# Side-chain swaps in a minibinder against a MarR-type domain

A lone tyrosine stood among the phenylalanines, aliphatic side chains and acidic residues of the binding site on this target, an HTH marR-type domain-containing protein from the Terrabacteria group. All structures and binding effects described here were computed, not measured.

Target sequence: MSPDEAEFVDRMGLFFEGLGGPRTMGRVYGWLMICNPPQQSLAELATALSVSKASISTVARQLLAAGMIERLPSASREHRYRVTPGGFTHVLNVQLSLMQPGVPAAEFGLRILGEDRPEQRQRLEDFRDFCEFCNTDYRDELERLWQDYRARRQR

Starting minibinder, 67 residues: SKKLKDMTLKELEKVHIKIAKEKGKTPFEYLISIMRKFRNNDGITEDEKILLYGMFLLFLMKFFFGQ

That tyrosine, target Y138, met Y53, F56, L57 and L60 on the binder's third helix, whose far end reached target L19, M25, Q95 and M99. The binder's second helix covered target F130 and F133, with binder R36 forming salt bridges to target D126 and D129. Each step was made on the best sequence so far, called the working design, and compared with it.

## Step 1: F38I+L52M

Applied to the starting binder, F38I+L52M was predicted to be detrimental to binding, and it was set aside. Binder F38 in helix 2 and L52 in helix 3 had both rested against target F133, with F38 also reaching D137 and E141. The variant could not be placed reliably on the target. Poorer cover of F133 was a possible cause, but neither swap was tested alone.

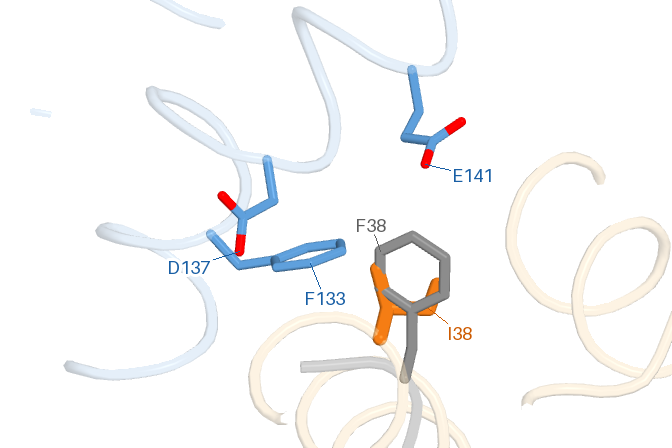
F38I beside target F133, D137 and E141, with the old side chain in gray, the new one in orange and target residues in blue. These views use one predicted model apiece and draw its polar contacts as dashes; the text follows the consensus of the predictions, so the two can differ.

## Step 2: L31V+I32N

Where L31V+I32N was made, predicted affinity slipped, and the pair was dropped. In helix 2, binder I32 had lain against target D126 and F130, while L31 only grazed F130. No dependable model of the complex emerged. A polar asparagine may have suited the aromatic surface poorly, though the valine could have contributed.

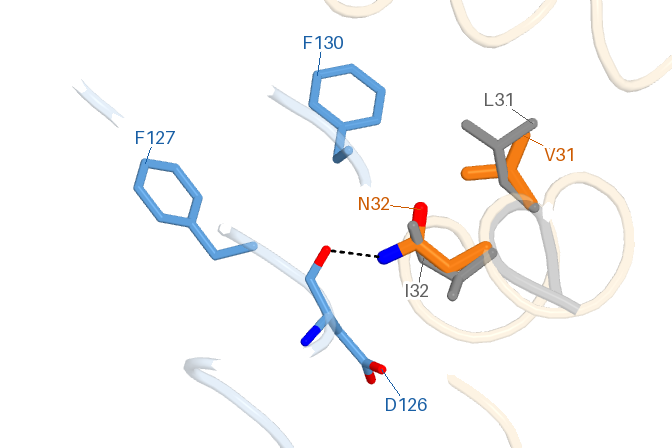
L31V+I32N near target D126, F127 and F130.

## Step 3: F38Y

According to the prediction, the F38Y variant bound about as well as the working design, which stayed unchanged. The tyrosine kept the ring's contacts with target F133, D137 and E141 and added a hydrogen bond to E141. Such a bond competes with water, which may explain why it brought no clear gain.

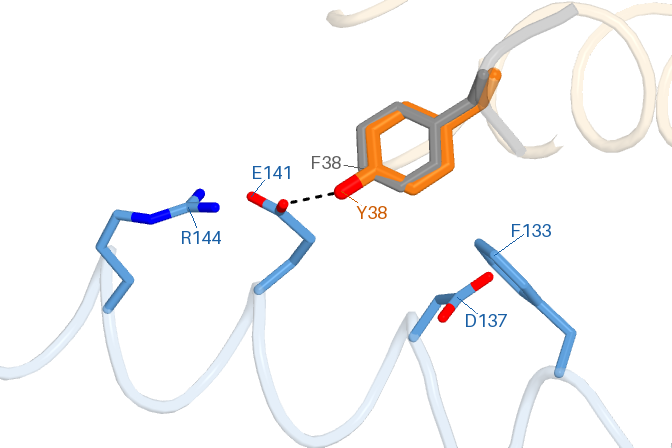
F38Y with target F133, D137, E141 and R144.

## Step 4: G66K

Upon G66K, the complex was predicted to form about as readily, and the swap was not kept. Binder G66, in the terminal loop, had no lasting contact, and lysine merely brushed target G20. Nearby, binder F64 traded target L98 for A66, and binder F65 gained target F16 and L19, without evident benefit.

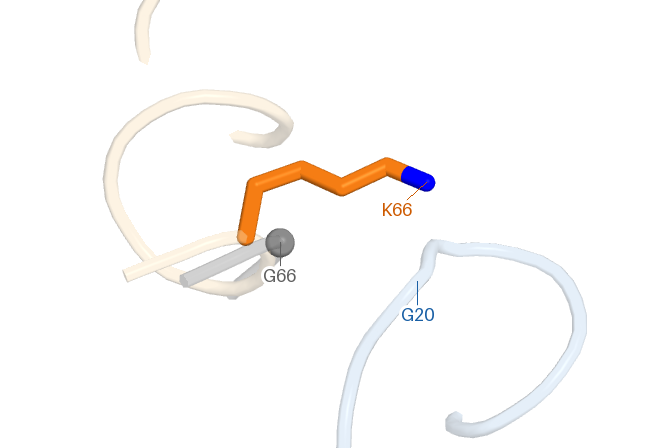
G66K next to target G20.

## Step 5: L57W+M61I

The sequence containing L57W+M61I bound with essentially unchanged tightness in the model and was not carried forward. Binder position 57 exchanged a backbone hydrogen bond to target Y138 for tryptophan packing against F88 and L92. Binder I61 met target L19 as methionine had, and binder F65 also reached it. This stretch of helix 3 appeared to tolerate other hydrophobic shapes.

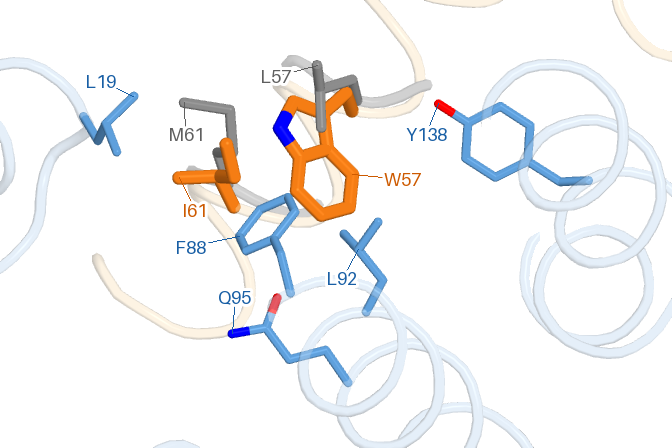
L57W+M61I among target L19, F88, L92, Q95 and Y138.

## Step 6: F63Q

Applied to this binder, F63Q was predicted to benefit binding, and it entered the working design. Binder F63, late in helix 3, had leaned on target M99. Glutamine instead hydrogen-bonded to both the backbone and side chain of target Q95. Binder F59 took up contact with M99, while binder F64 left target L98 for M25 and A66. The gain plausibly came from adding a polar anchor while a neighbor kept the methionine covered.

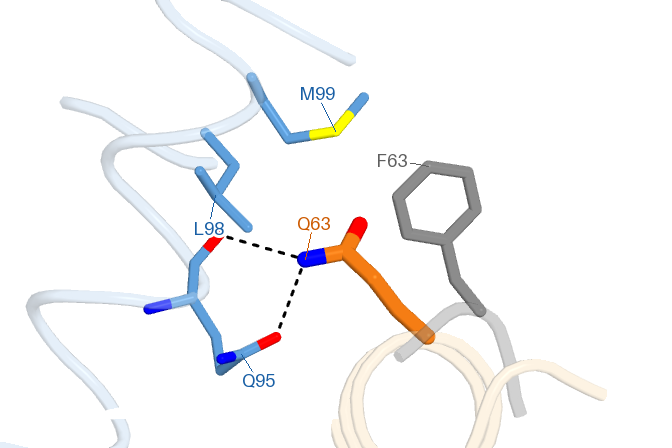
F63Q with target Q95, L98 and M99.

## Step 7: R39T

With R39T in place, computed affinity fell, so arginine stayed. Binder R39 in helix 2 had only skimmed target D129, E132, F133 and D137. Threonine made a hydrogen bond to D137, which binder F38 now also touched. Those additions apparently did not repay the loss of a long, positive side chain beside an acidic patch.

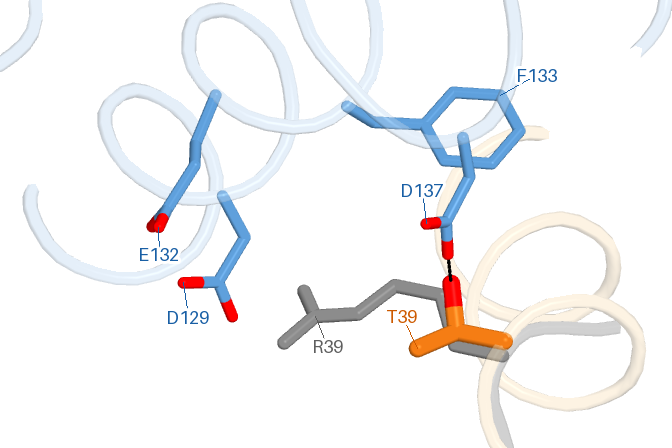
R39T facing target D129, E132, F133 and D137.

## Step 8: F65I

The prediction had the F65I variant binding worse than the working design, and it was discarded. At the end of helix 3, binder F65 had spread across target F16, L19, G20, G21 and M25. Isoleucine lost G20 and M25. Binder Q63 also lost its bond to the target Q95 backbone, and binder F64 parted from M25. A broad, flat ring probably fitted this glycine-containing surface better than a branched chain.

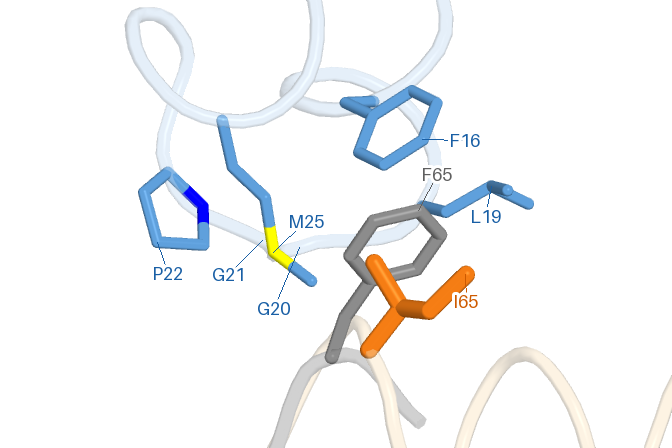
F65I against target F16, L19, G20, G21, P22 and M25.

## Step 9: F59N

After F59N, the complex was expected to form less readily, and the swap was rejected. Binder F59 in helix 3 had bridged target M99 and F130, whereas asparagine scarcely reached F130. The short amide likely left this hydrophobic surface poorly covered, and a new contact between binder Q67 and target G20 did not compensate.

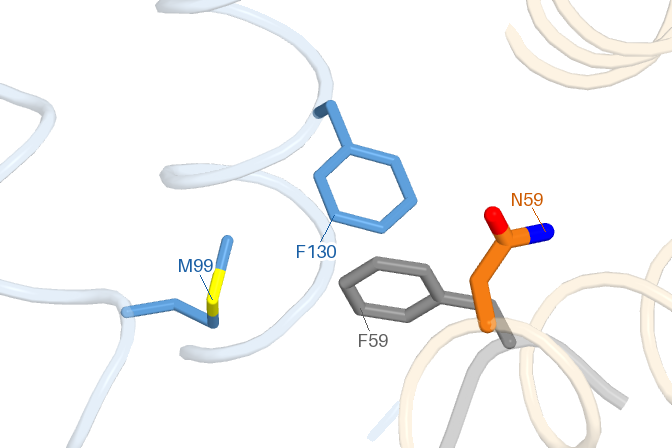
F59N with target M99 and F130.

## Step 10: R39K+F65A

The sequence containing R39K+F65A was modelled as binding more loosely and was left behind. Binder K39 kept the positive charge and light contact with target F133 and D137. Binder A65 retained only target L19 from the ring's broad footprint. Binder Q63 again lost its bond to the target Q95 backbone, and binder F64 lost target M25 and A66. The contacts pointed toward the missing ring, although this step did not separate the swaps.

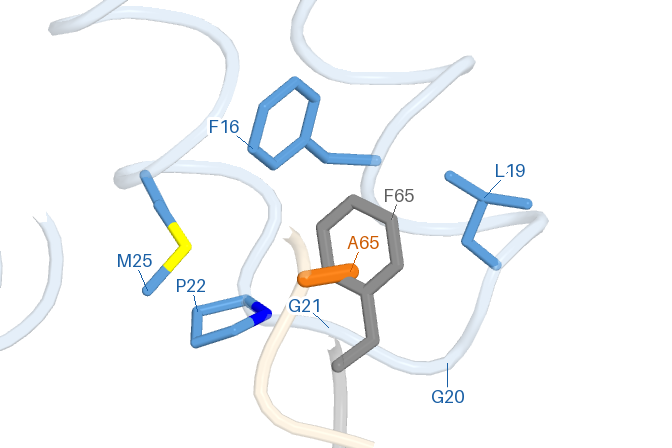
F65A near target F16, L19, G20, G21, P22 and M25.

## Step 11: F59M

In this binder, F59M was predicted to harm binding, so phenylalanine remained. Methionine held on to target F130 but not M99. Taken with F59N, this suggested that hydrophobicity alone was insufficient and that the ring mattered because it spanned both partners.

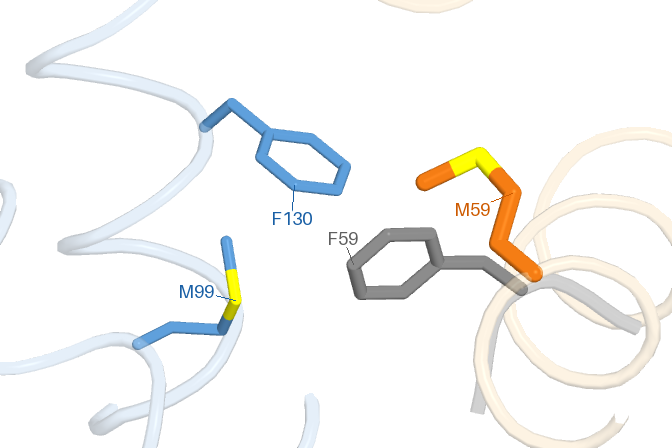
F59M beside target M99 and F130.

## Step 12: M61D

Where M61D was made, predicted affinity dropped sharply, and the swap went no further. Binder M61 in helix 3 had sat against target L19, and the aspartate variant yielded no trustworthy bound arrangement. Since isoleucine had been tolerated here alongside L57W, the likely problem was the cost of putting a charge against a nonpolar surface.

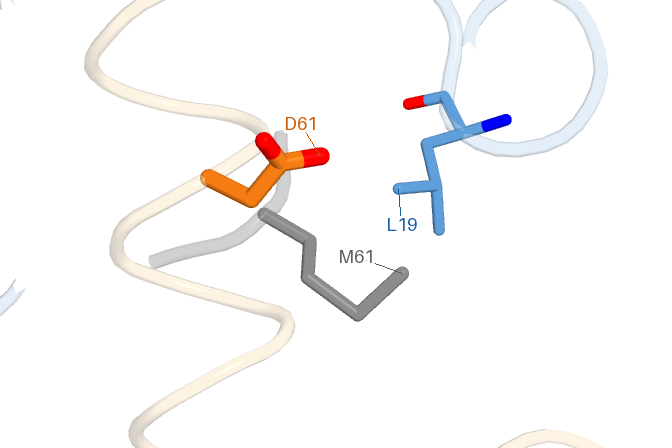
M61D next to target L19.

## Step 13: F56V

According to the prediction, the F56V variant bound better than the working design and replaced it. Binder F56 in helix 3 had contacted target F130, F133, C134 and Y138, while valine kept only Y138. The contacts did not explain the gain. One possibility was that the bulky ring had crowded the interface.

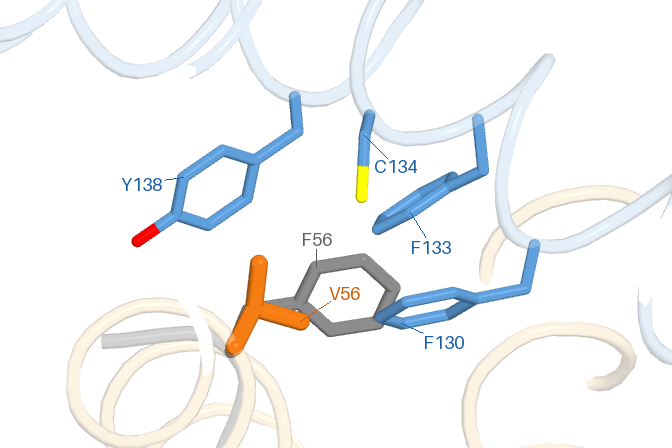
F56V among target F130, F133, C134 and Y138.

## Step 14: F28W+F64I

Upon F28W+F64I, the modelled complex formed more readily, and both swaps were carried forward. In helix 2, the larger W28 kept target F130 and added D126. In helix 3, I64 kept target Q95 but left M25, A66 and M68 for V91. Binder L57 and M61 gained target L92 and F88, respectively, while binder I32 lost target F130 and binder F65 lost target G20. Wider cover by tryptophan or better seating of helix 3 could have helped, but neither swap could be credited alone.

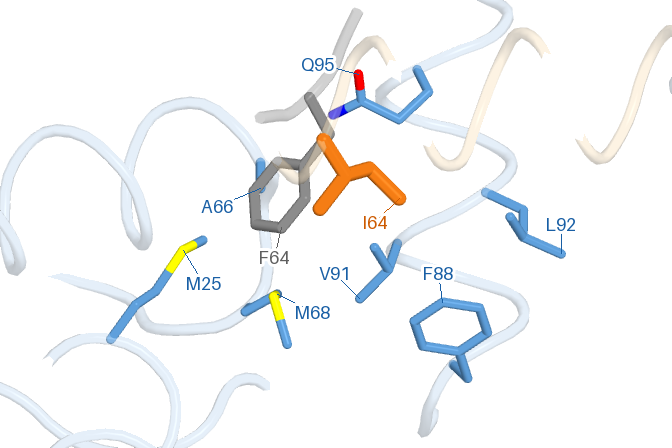
F64I with target M25, A66, M68, F88, V91, L92 and Q95.

## Step 15: R39K

The sequence containing R39K bound with much the same predicted tightness, and arginine was retained. By now, binder R39 formed salt bridges with target D129 and E132 and lay against F133. Lysine made only glancing contact with E132 and D137. Set beside R39T, this implied that positive charge near the patch mattered more than particular salt bridges.

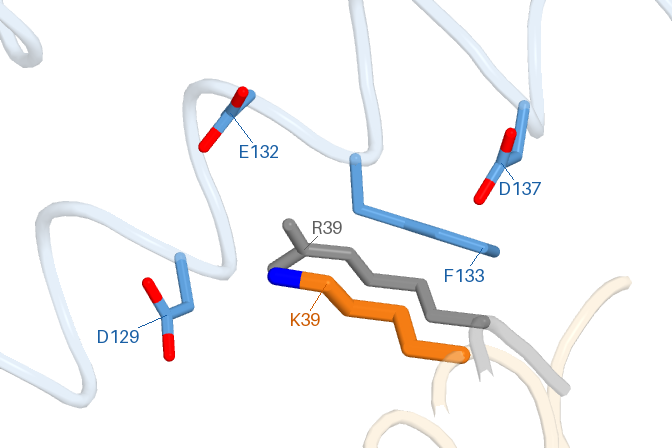
R39K facing target D129, E132, F133 and D137.

## Step 16: L60E

Applied to the working design, L60E was predicted to weaken binding and was not adopted. Binder L60 in helix 3 had nestled against target Q95 and L96. Glutamate met L92 and L96, and binder I32 regained target F130, but binder Q63 lost its hydrogen bonds to Q95. A carboxylate among leucines probably carried a penalty of its own, besides disturbing that anchor.

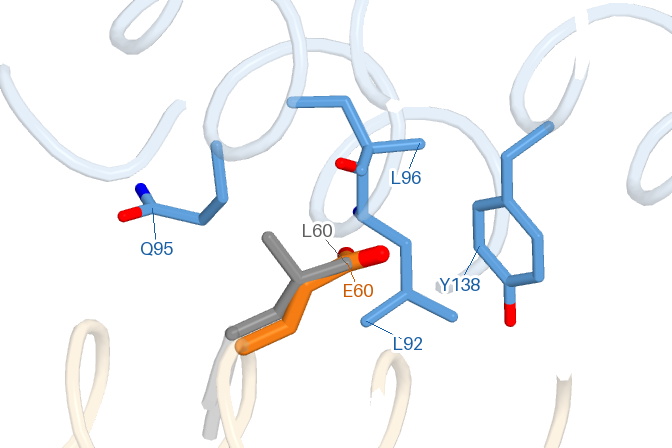
L60E near target L92, Q95, L96 and Y138.

## Step 17: V56L+L57D

With V56L+L57D, computed affinity declined, and the working design stood. Binder L56 added target F130 to valine's contacts, by then F133 and Y138, and binder I32 also regained F130. Binder D57 gave up packing against target L92 for a hydrogen bond to Y138. Meanwhile, binder Y53 lost its backbone bond to Y138, and binder F38 lost target D137. Renewed crowding at position 56, the charge at 57, or both may have been responsible.

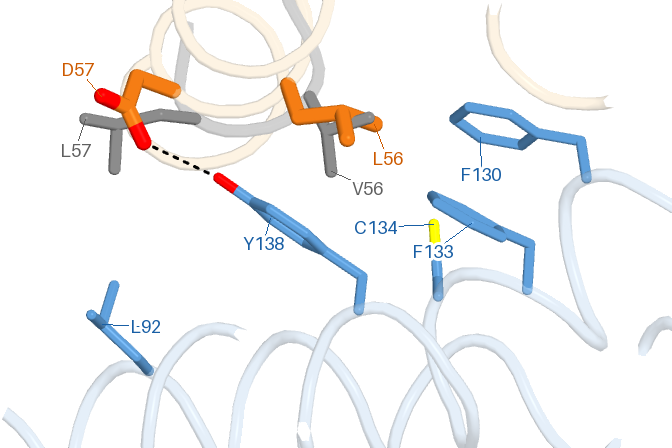
V56L+L57D among target L92, F130, F133, C134 and Y138.

## The final design: F28W+F56V+F63Q+F64I

The best design overall came from step 14. It was predicted to bind far better than the start, and its interface was modelled with confidence.

Final sequence: SKKLKDMTLKELEKVHIKIAKEKGKTPWEYLISIMRKFRNNDGITEDEKILLYGMVLLFLMKQIFGQ

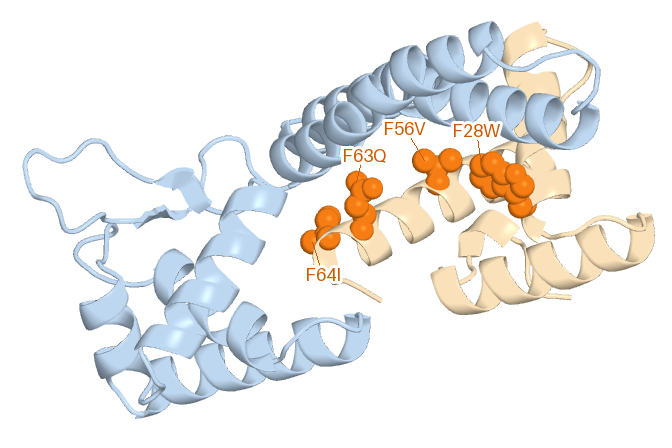
The whole final complex, with the target in pale blue, the binder in pale orange and side chains that differ from the start as orange spheres.

## What the target wanted from a binder

On binder helix 2, the predictions favored hydrophobic cover for target F130 and F133, supplied by W28, M35 and an aromatic ring at 38, where phenylalanine and tyrosine both served. Beside the target's acidic residues, they preferred arginine or lysine at binder position 39. Binder R36 paired with target D126 and D129, and binder Y53 in helix 3 engaged target Y138, E141 and L145, but like M35 these were never varied.

On binder helix 3, they favored a small valine at 56, phenylalanine at 59 to span target M99 and F130, glutamine at 63 to bond with target Q95, and phenylalanine at 65 across target F16, L19, G21 and M25. Nonpolar side chains suited binder positions 57, 60, 61 and 64, although I64 was only tested together with W28. The changes to avoid, by these predictions, were removing the ring at 59 or 65, losing the positive charge at 39, and placing acidic residues on the hydrophobic face of helix 3: possibly at 57, plainly at 60 and above all at 61.